# Swapping residues in a nanobody against a halobacterial output domain

The starting design is a 120-residue nanobody, modelled with its framework and CDRs lying against a helix, a strand and nearby loops of a halobacterial output domain-containing protein. Structures and outcomes here are all computed, with no experiment behind them.

Target sequence: MSSVTAESNDCASISETARVPHGDDGLSPSLAVVEAIADLAGVEPADLSDEGVVLYEHVDPDALNALVSGRSDADVDVSLTVAGYDVRVGPESAVARRSRD

Starting nanobody: EVQLVESGGGLVQAGGSLRLSCAASGFTSSSPIMTWYRQAPGKEREWVAAITSKGFPLYADSVKGRFTISRDNSKNTVYLQMNSLKPEDTAVYYCNVLIRRTSNSYEDYWGQGTQVTVSS

Predicted structure:
Amino acid sequence: MSSVTAESNDCASISETARVPHGDDGLSPSLAVVEAIADLAGVEPADLSDEGVVLYEHVDPDALNALVSGRSDADVDVSLTVAGYDVRVGPESAVARRSRD
Amino acid sequence: EVQLVESGGGLVQAGGSLRLSCAASGFTSSSPIMTWYRQAPGKEREWVAAITSKGFPLYADSVKGRFTISRDNSKNTVYLQMNSLKPEDTAVYYCNVLIRRTSNSYEDYWGQGTQVTVSS
């Protein structure tokens, strides 16, 4: 009998992911990353360093914001790992999940 | 005047490797972000990877783990080491430099492109 669902990376419906929008009227891309990780960690963004999460050790926030700002001809979809979190930063949101969940 | 010269493209078999280079000159800003884009025939240009002046690399999900971006600040040159190449990596690869003009604005410059063809 088939005992395993053959879904590729599509098990996030109740999993530990967080999506935070960014844009001109709200958060910058770098702040959206911080908010998404904080949501998963269950802490306020200001307390992330207590959890060992320091974004600028993994990416230059100004550079991330510049790349994602929408100035390019192409949708930028950055994939990075921050202190045990896998993060994707697209044109409109940042999505975080725990690595190896 | 800013000039970007790409090199290192070519024809390679799937599973193979290529190393692209982009030499940049003519800018006085101290903090360029150096970037690779690619465009396959009939598709929109796709962001691939970037590296900041501080050396922090960034990657698109589609290339993470296979491609490595690096830079040599003494030569103002960025490299893209492409391993485990797949036919879907076939594209013209463009070097791009983002130069900071103000705290809130950047100006970008493009190279002419270098062809990468991955045969199956």

Numbering is sequential along each chain, with no antibody scheme. The binder's Ile33, Ala50, Thr52 and Tyr106 cover the target's helix around Ala63, Ala66 and Leu67. Binder Trp47 and Leu58 meet target Val78 on the strand, and binder Tyr59 makes a backbone hydrogen bond with target Ser79. Binder Arg45 and Asp108 form salt bridges with target Asp73 and Arg71, respectively.

Each round swaps residues in the parent, the best design so far, and is judged against it.

## Round 1: Phe56 to Asn

Relative to the parent, Phe56 to Asn makes the nanobody a poorer predicted binder. In CDR2, Phe56 rests against the target's His58. The variant has no reliable docked position, perhaps because a small polar amide cannot replace the ring's broad surface.

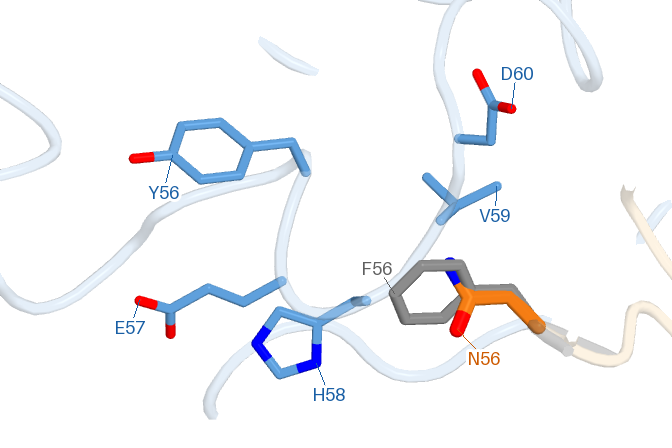
Phe56 to Asn, overlaid on the parent's pose near target His58, Val59 and Asp60, with the old side chain gray, the new one orange and target residues blue. The close-ups each come from a single predicted structure, whose polar contacts are dashed; some don't hold up in repeat predictions, and the text doesn't count them.

## Round 2: Tyr59 to Asn and Tyr106 to Arg

The variant with Tyr59 to Asn and Tyr106 to Arg is predicted to bind far more weakly than the parent. Tyr59 in CDR2 pairs with target Ser79, while Tyr106 in CDR3 covers target Ala66. With both rings gone the docking is uncertain, and this round cannot separate the two effects.

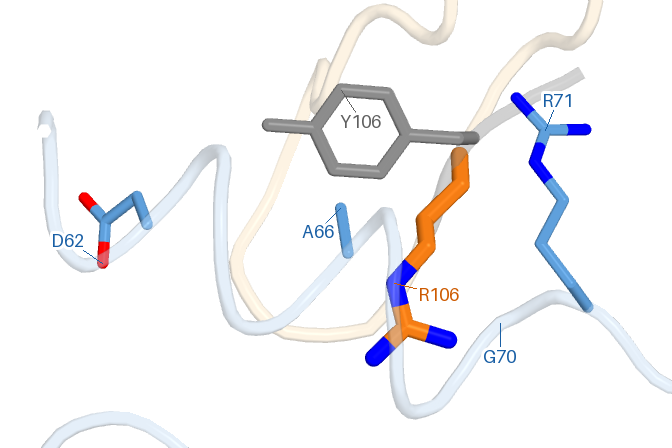
Tyr106 to Arg, with target Asp62, Ala66, Gly70 and Arg71.

## Round 3: Asp108 to Pro

Predicted binding under Asp108 to Pro is impaired. Proline removes the charge that pairs with target Arg71 and restricts the CDR3 backbone. Either change might explain why no dependable complex emerges.

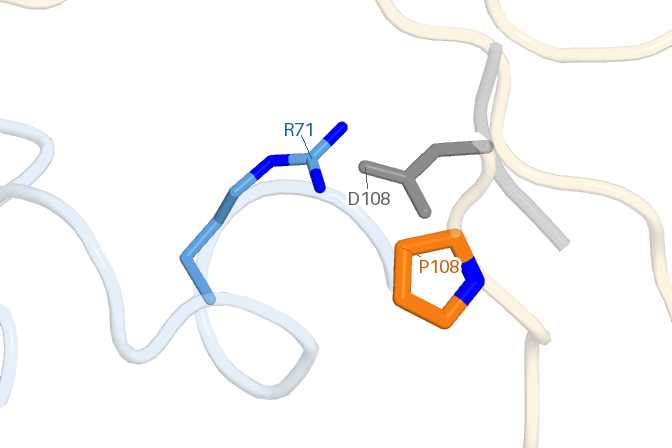
Asp108 to Pro, with target Arg71.

## Round 4: Tyr59 to Gln

For Tyr59 to Gln, computed binding worsens. Glutamine could in principle make the same backbone bond to target Ser79, yet the variant cannot be placed with confidence. The tyrosine side chain may help hold this stretch of the binder in shape.

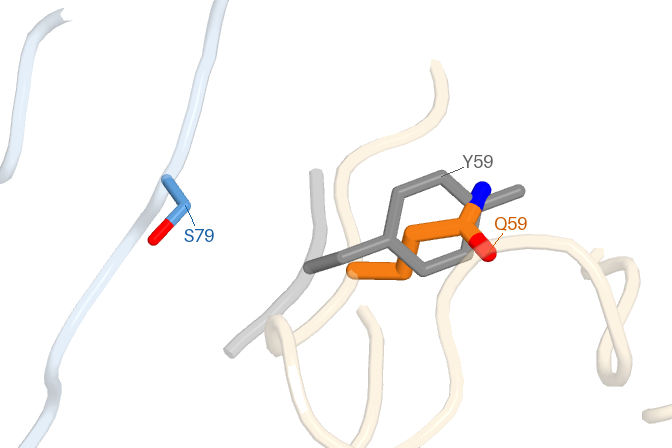
Tyr59 to Gln, with target Ser79.

## Round 5: Tyr106 to Asp

With Tyr106 to Asp, modelled binding comes out weaker than the parent's. A carboxylate replaces the ring over target Ala66, and the binding arrangement becomes uncertain. Negative charge may be unwelcome beside this nonpolar helix residue and the target's nearby Asp62.

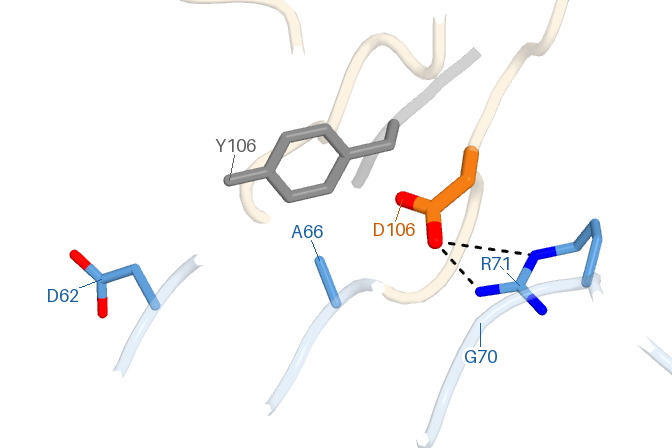
Tyr106 to Asp, with target Asp62, Ala66, Gly70 and Arg71.

## Round 6: Tyr59 to Asn

Tyr59 to Asn alone seems, in the model, to strongly disfavor complex formation. No trustworthy docking remains in which to check the bond to target Ser79. This swap is enough to account for a loss like that of round 2, so Arg106's own effect is unknown.

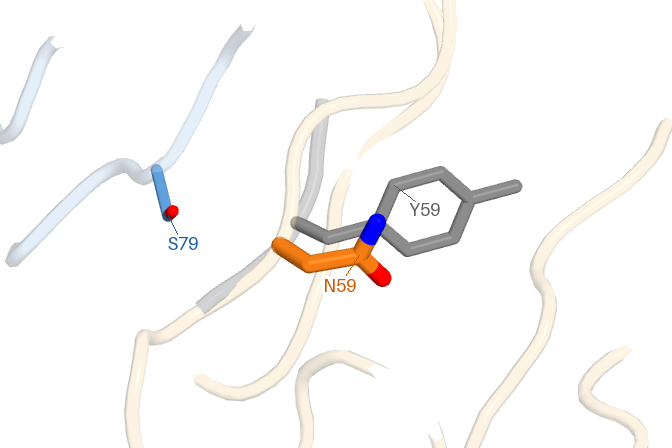
Tyr59 to Asn, with target Ser79.

## Round 7: Thr52 to Ser and Tyr106 to Thr

Together, Thr52 to Ser and Tyr106 to Thr make the nanobody a better predicted binder. In CDR2, Thr52 leans on target Ala63, whereas Ser52 touches and hydrogen-bonds to target Asp60. Losing the methyl group may let the hydroxyl reach that loop. Thr106 gives up the tyrosine's contact with target Ala66 and finds no consistent partner.

Elsewhere, binder Trp47 gains target Leu67 as binder Ala50 loses it, binder Phe56 reaches target Asp60, and binder Leu58 reaches target Leu64. Neither swap can take sole credit, and both carry into the new parent.

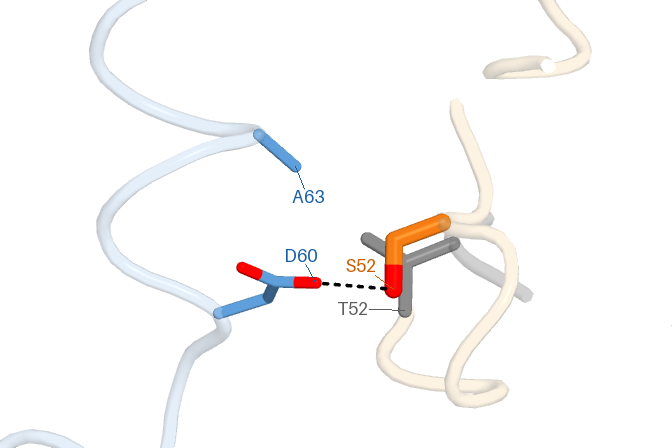
Thr52 to Ser, with target Asp60 and Ala63.

## Round 8: Ile33 to Val

The Ile33 to Val variant is a far weaker predicted binder than the parent. Ile33 in CDR1 sits against Ala63 on the target's helix. Valine is only one carbon smaller, yet no convincing complex forms, suggesting that the fit depends on isoleucine's reach.

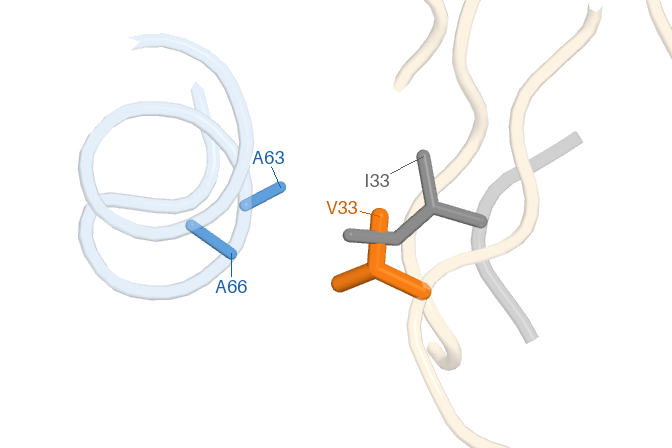
Ile33 to Val, with target Ala63 and Ala66.

## Round 9: Tyr59 to Gln

Predicted binding under Tyr59 to Gln is impaired in this parent too. This time the backbone bond to target Ser79 is visibly retained. The contacts do not explain the loss, which is consistent with an indirect role for the tyrosine.

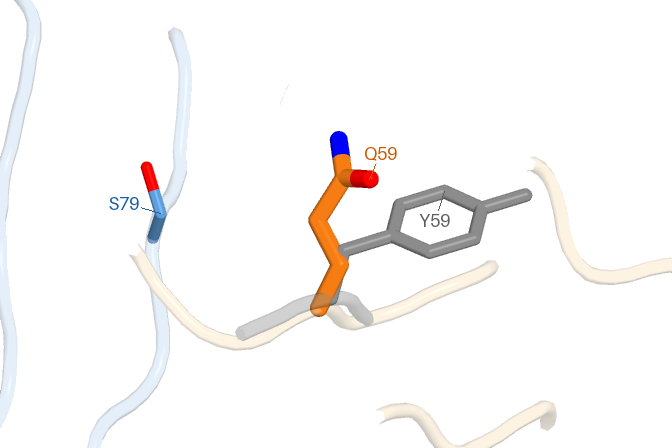
Tyr59 to Gln, with target Ser79.

## Round 10: Leu58 to Phe

For Leu58 to Phe, computed binding improves. Leu58 in CDR2 touches the target's Leu64 and Val78. Phe58 keeps these and extends to target Val59, Ala63, Leu67 and Leu80, so the larger ring appears to fill a hydrophobic pocket between helix and strand.

Binder Ala50 regains target Leu67, and binder Leu98 meets target Gly70. Binder Tyr37 loses a hydrogen bond to target Arg71, and binder Ser52 packs less closely with target Asp60. Phe58 joins the parent.

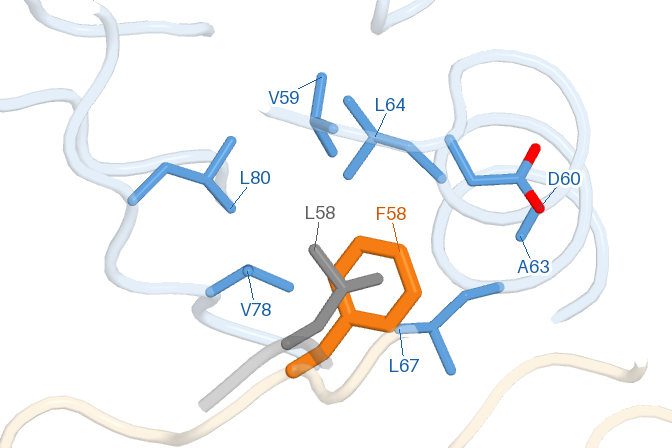
Leu58 to Phe, with target Val59, Ala63, Leu64, Leu67, Val78 and Leu80.

## Round 11: Phe58 to Val

With Phe58 to Val, modelled binding comes out far weaker than the parent's, and the docking is unreliable. Valine is hydrophobic but probably too short to span the target's pocket from Leu64 to Leu80. The predicted order of phenylalanine, leucine and then valine follows side-chain size.

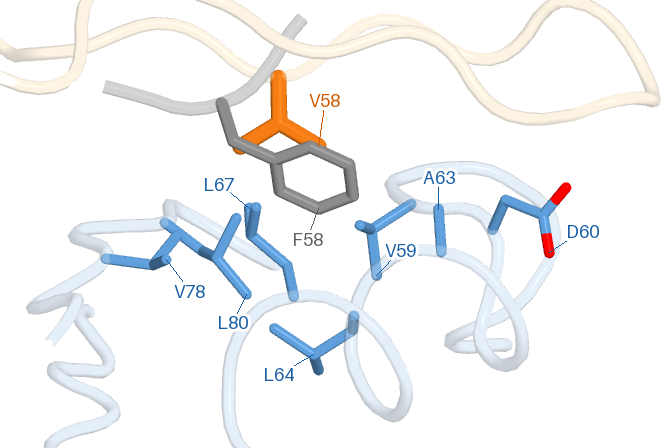
Phe58 to Val, with target Val59, Ala63, Leu64, Leu67, Val78 and Leu80.

## Round 12: Ile33 to Pro

Ile33 to Pro seems, in the model, to strongly disfavor complex formation. The variant has no well-defined position on the target. Proline curls back onto its own backbone, so it probably falls short of target Ala63 and may also distort CDR1.

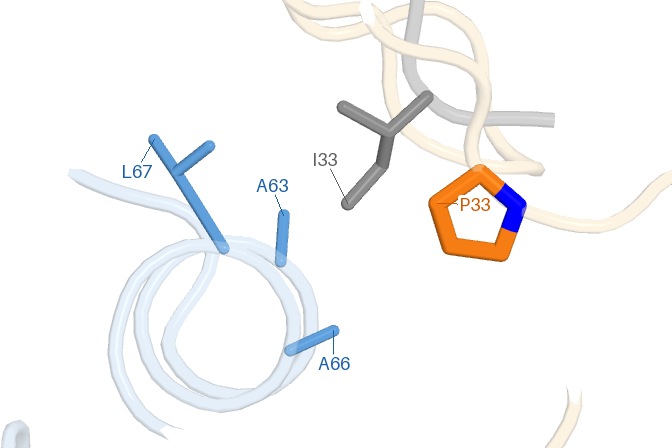
Ile33 to Pro, with target Ala63, Ala66 and Leu67.

## Round 13: Tyr59 to Trp

Tyr59 to Trp makes the nanobody a poorer predicted binder than the parent. The backbone bond to target Ser79 survives. Binder Tyr37 gains packing and a hydrogen bond with target Arg71, while binder Leu98 loses target Gly70. These shifts offer no clear explanation, but an aromatic ring alone does not seem sufficient here.

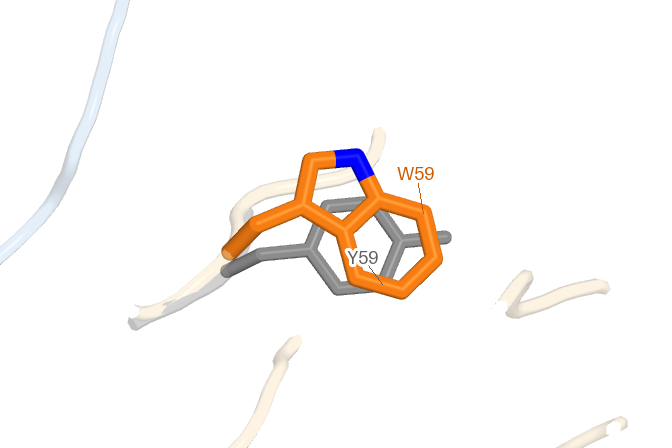
Tyr59 to Trp, with no target residue near enough to be drawn.

## Round 14: Asp108 to His

The Asp108 to His variant is a stronger predicted binder than the parent. By now Asp108 lacks its original salt bridge and only grazes target Ser72. His108 lies against that serine and hydrogen-bonds to the backbone of target Gly70. Unlike aspartate, histidine offers both a flat ring and a hydrogen-bond donor, which may suit the end of the helix.

Binder Leu98 trades target Gly70 for Ala66, which binder Arg100 also reaches, and binder Ser52 again packs against target Asp60. His108 carries forward.

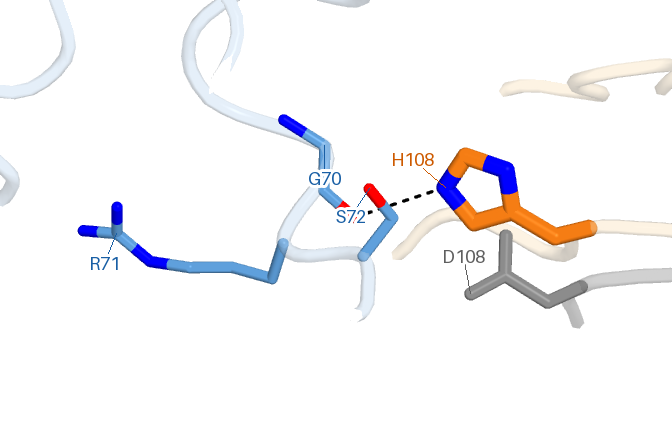
Asp108 to His, with target Gly70, Arg71 and Ser72.

## Round 15: Arg100 to Pro and His108 to Asp

Predicted binding under Arg100 to Pro and His108 to Asp is impaired. In CDR3, Pro100 only brushes target Ala66, which Arg100 covered, and binder Leu98 loses that contact too. Asp108 forms a salt bridge with target Arg71 in place of histidine's contacts with target Gly70 and Ser72. The bridge does not rescue the pair, and proline's share of the loss is unresolved.

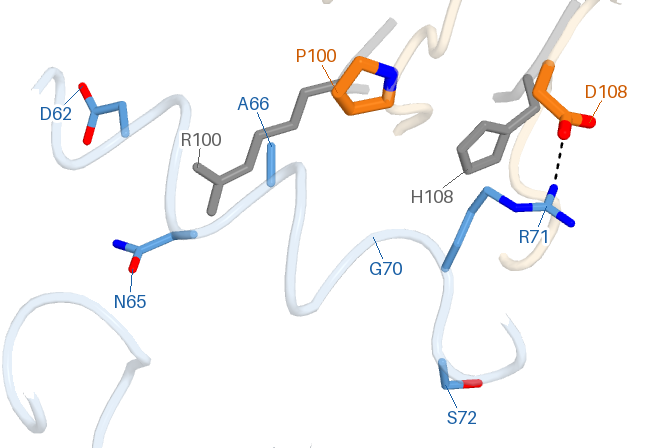
His108 to Asp and Arg100 to Pro, with target Ala66, Gly70, Arg71 and Ser72.

## Round 16: Ser52 to Asp and Tyr59 to Phe

For Ser52 to Asp with Tyr59 to Phe, computed binding worsens sharply, leaving no credible docking. Asp52 puts a negative charge where serine bonded to target Asp60, so repulsion is plausible. Phe59 removes the hydroxyl from the residue paired with target Ser79. Either or both could be responsible.

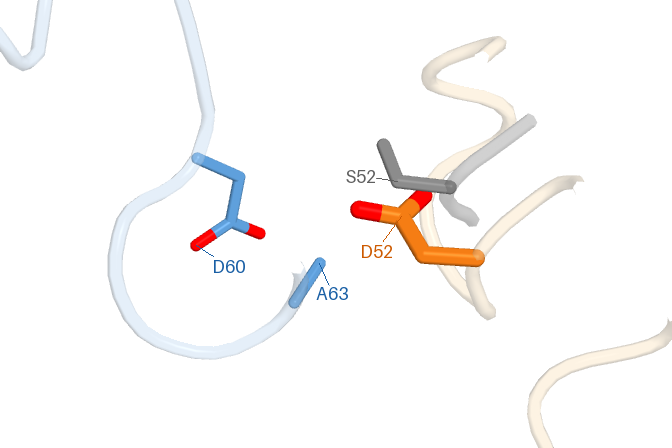
Ser52 to Asp, with target Asp60 and Ala63.

## Round 17: Leu98 to Ile and Arg101 to Leu

With Leu98 to Ile and Arg101 to Leu, modelled binding comes out far weaker than the parent's. Ile98 touches target Leu67 instead of Ala66, and binder Arg100 also loses Ala66. Position 101 has no lasting target contact before or after. Binder His108 gains packing and a hydrogen bond to the backbone of target Arg71. Uncovering Ala66 may be costly, but the loss cannot be assigned to either CDR3 swap.

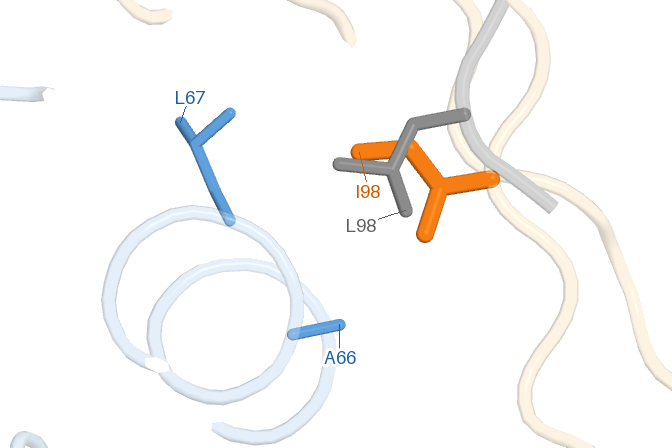
Leu98 to Ile, with target Ala66 and Leu67.

## Round 18: Ile33 to Ala

Ile33 to Ala seems, in the model, to strongly disfavor complex formation. A lone methyl group probably leaves a gap over target Ala63, and the docking again becomes uncertain. Valine, proline and alanine all lack isoleucine's reach.

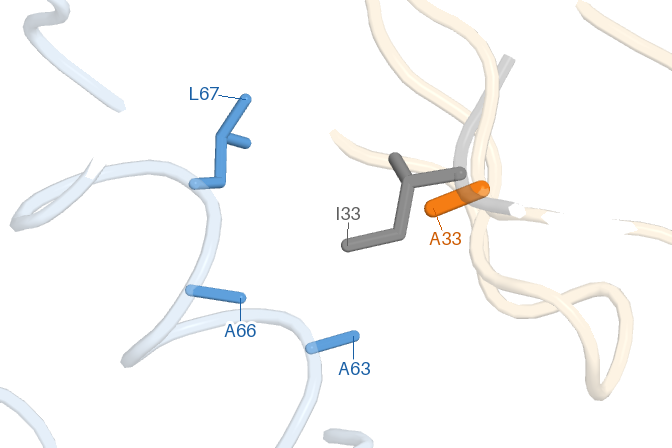
Ile33 to Ala, overlaid on the parent's pose near target Ala63, Ala66 and Leu67.

## The final design and what the target wants

The best design comes from round 14 and carries Thr52 to Ser, Leu58 to Phe, Tyr106 to Thr and Asp108 to His. Its interface is confidently modelled, and it is predicted to bind far better than the start.

Final nanobody: EVQLVESGGGLVQAGGSLRLSCAASGFTSSSPIMTWYRQAPGKEREWVAAISSKGFPFYADSVKGRFTISRDNSKNTVYLQMNSLKPEDTAVYYCNVLIRRTSNSTEHYWGQGTQVTVSS

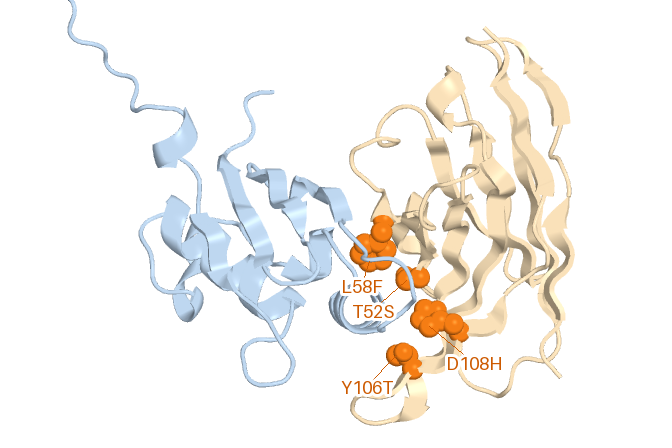
The final complex, with the target pale blue, the binder pale orange and side chains that differ from the start as orange spheres.

The predictions favor a well-filled hydrophobic center. Binder position 58 does best with a large ring between the target's helix and strand, flanked by binder Trp47 and Ala50 on target Leu67. The binder's Ile33 is preferred over target Ala63, and its Phe56 beside target Val59 and Asp60.

Along the strand, the models favor keeping binder Tyr59 paired with target Ser79. Nearby, binder Asp61 forms a salt bridge with target Arg88, and binder Lys64 hydrogen-bonds to target Ser79 and Thr81, though neither was varied.

At the edges, the predictions favor histidine at binder position 108 and the small hydroxyl residues Ser52 and Thr106, whose benefit was seen only as a pair. In the final complex, Ser52 bonds to target Asp60, Thr106 and His108 bond to the backbone of target Gly70, and binder Leu98 and Arg100 cover target Ala66.

The predictions argue against shrinking binder positions 33, 56 or 58, replacing Tyr59, or using proline at 108 or aspartate at 106. Aspartate at 52 and the swaps tried at 98, 100 and 101 are also suspect, though each was tested only in combination.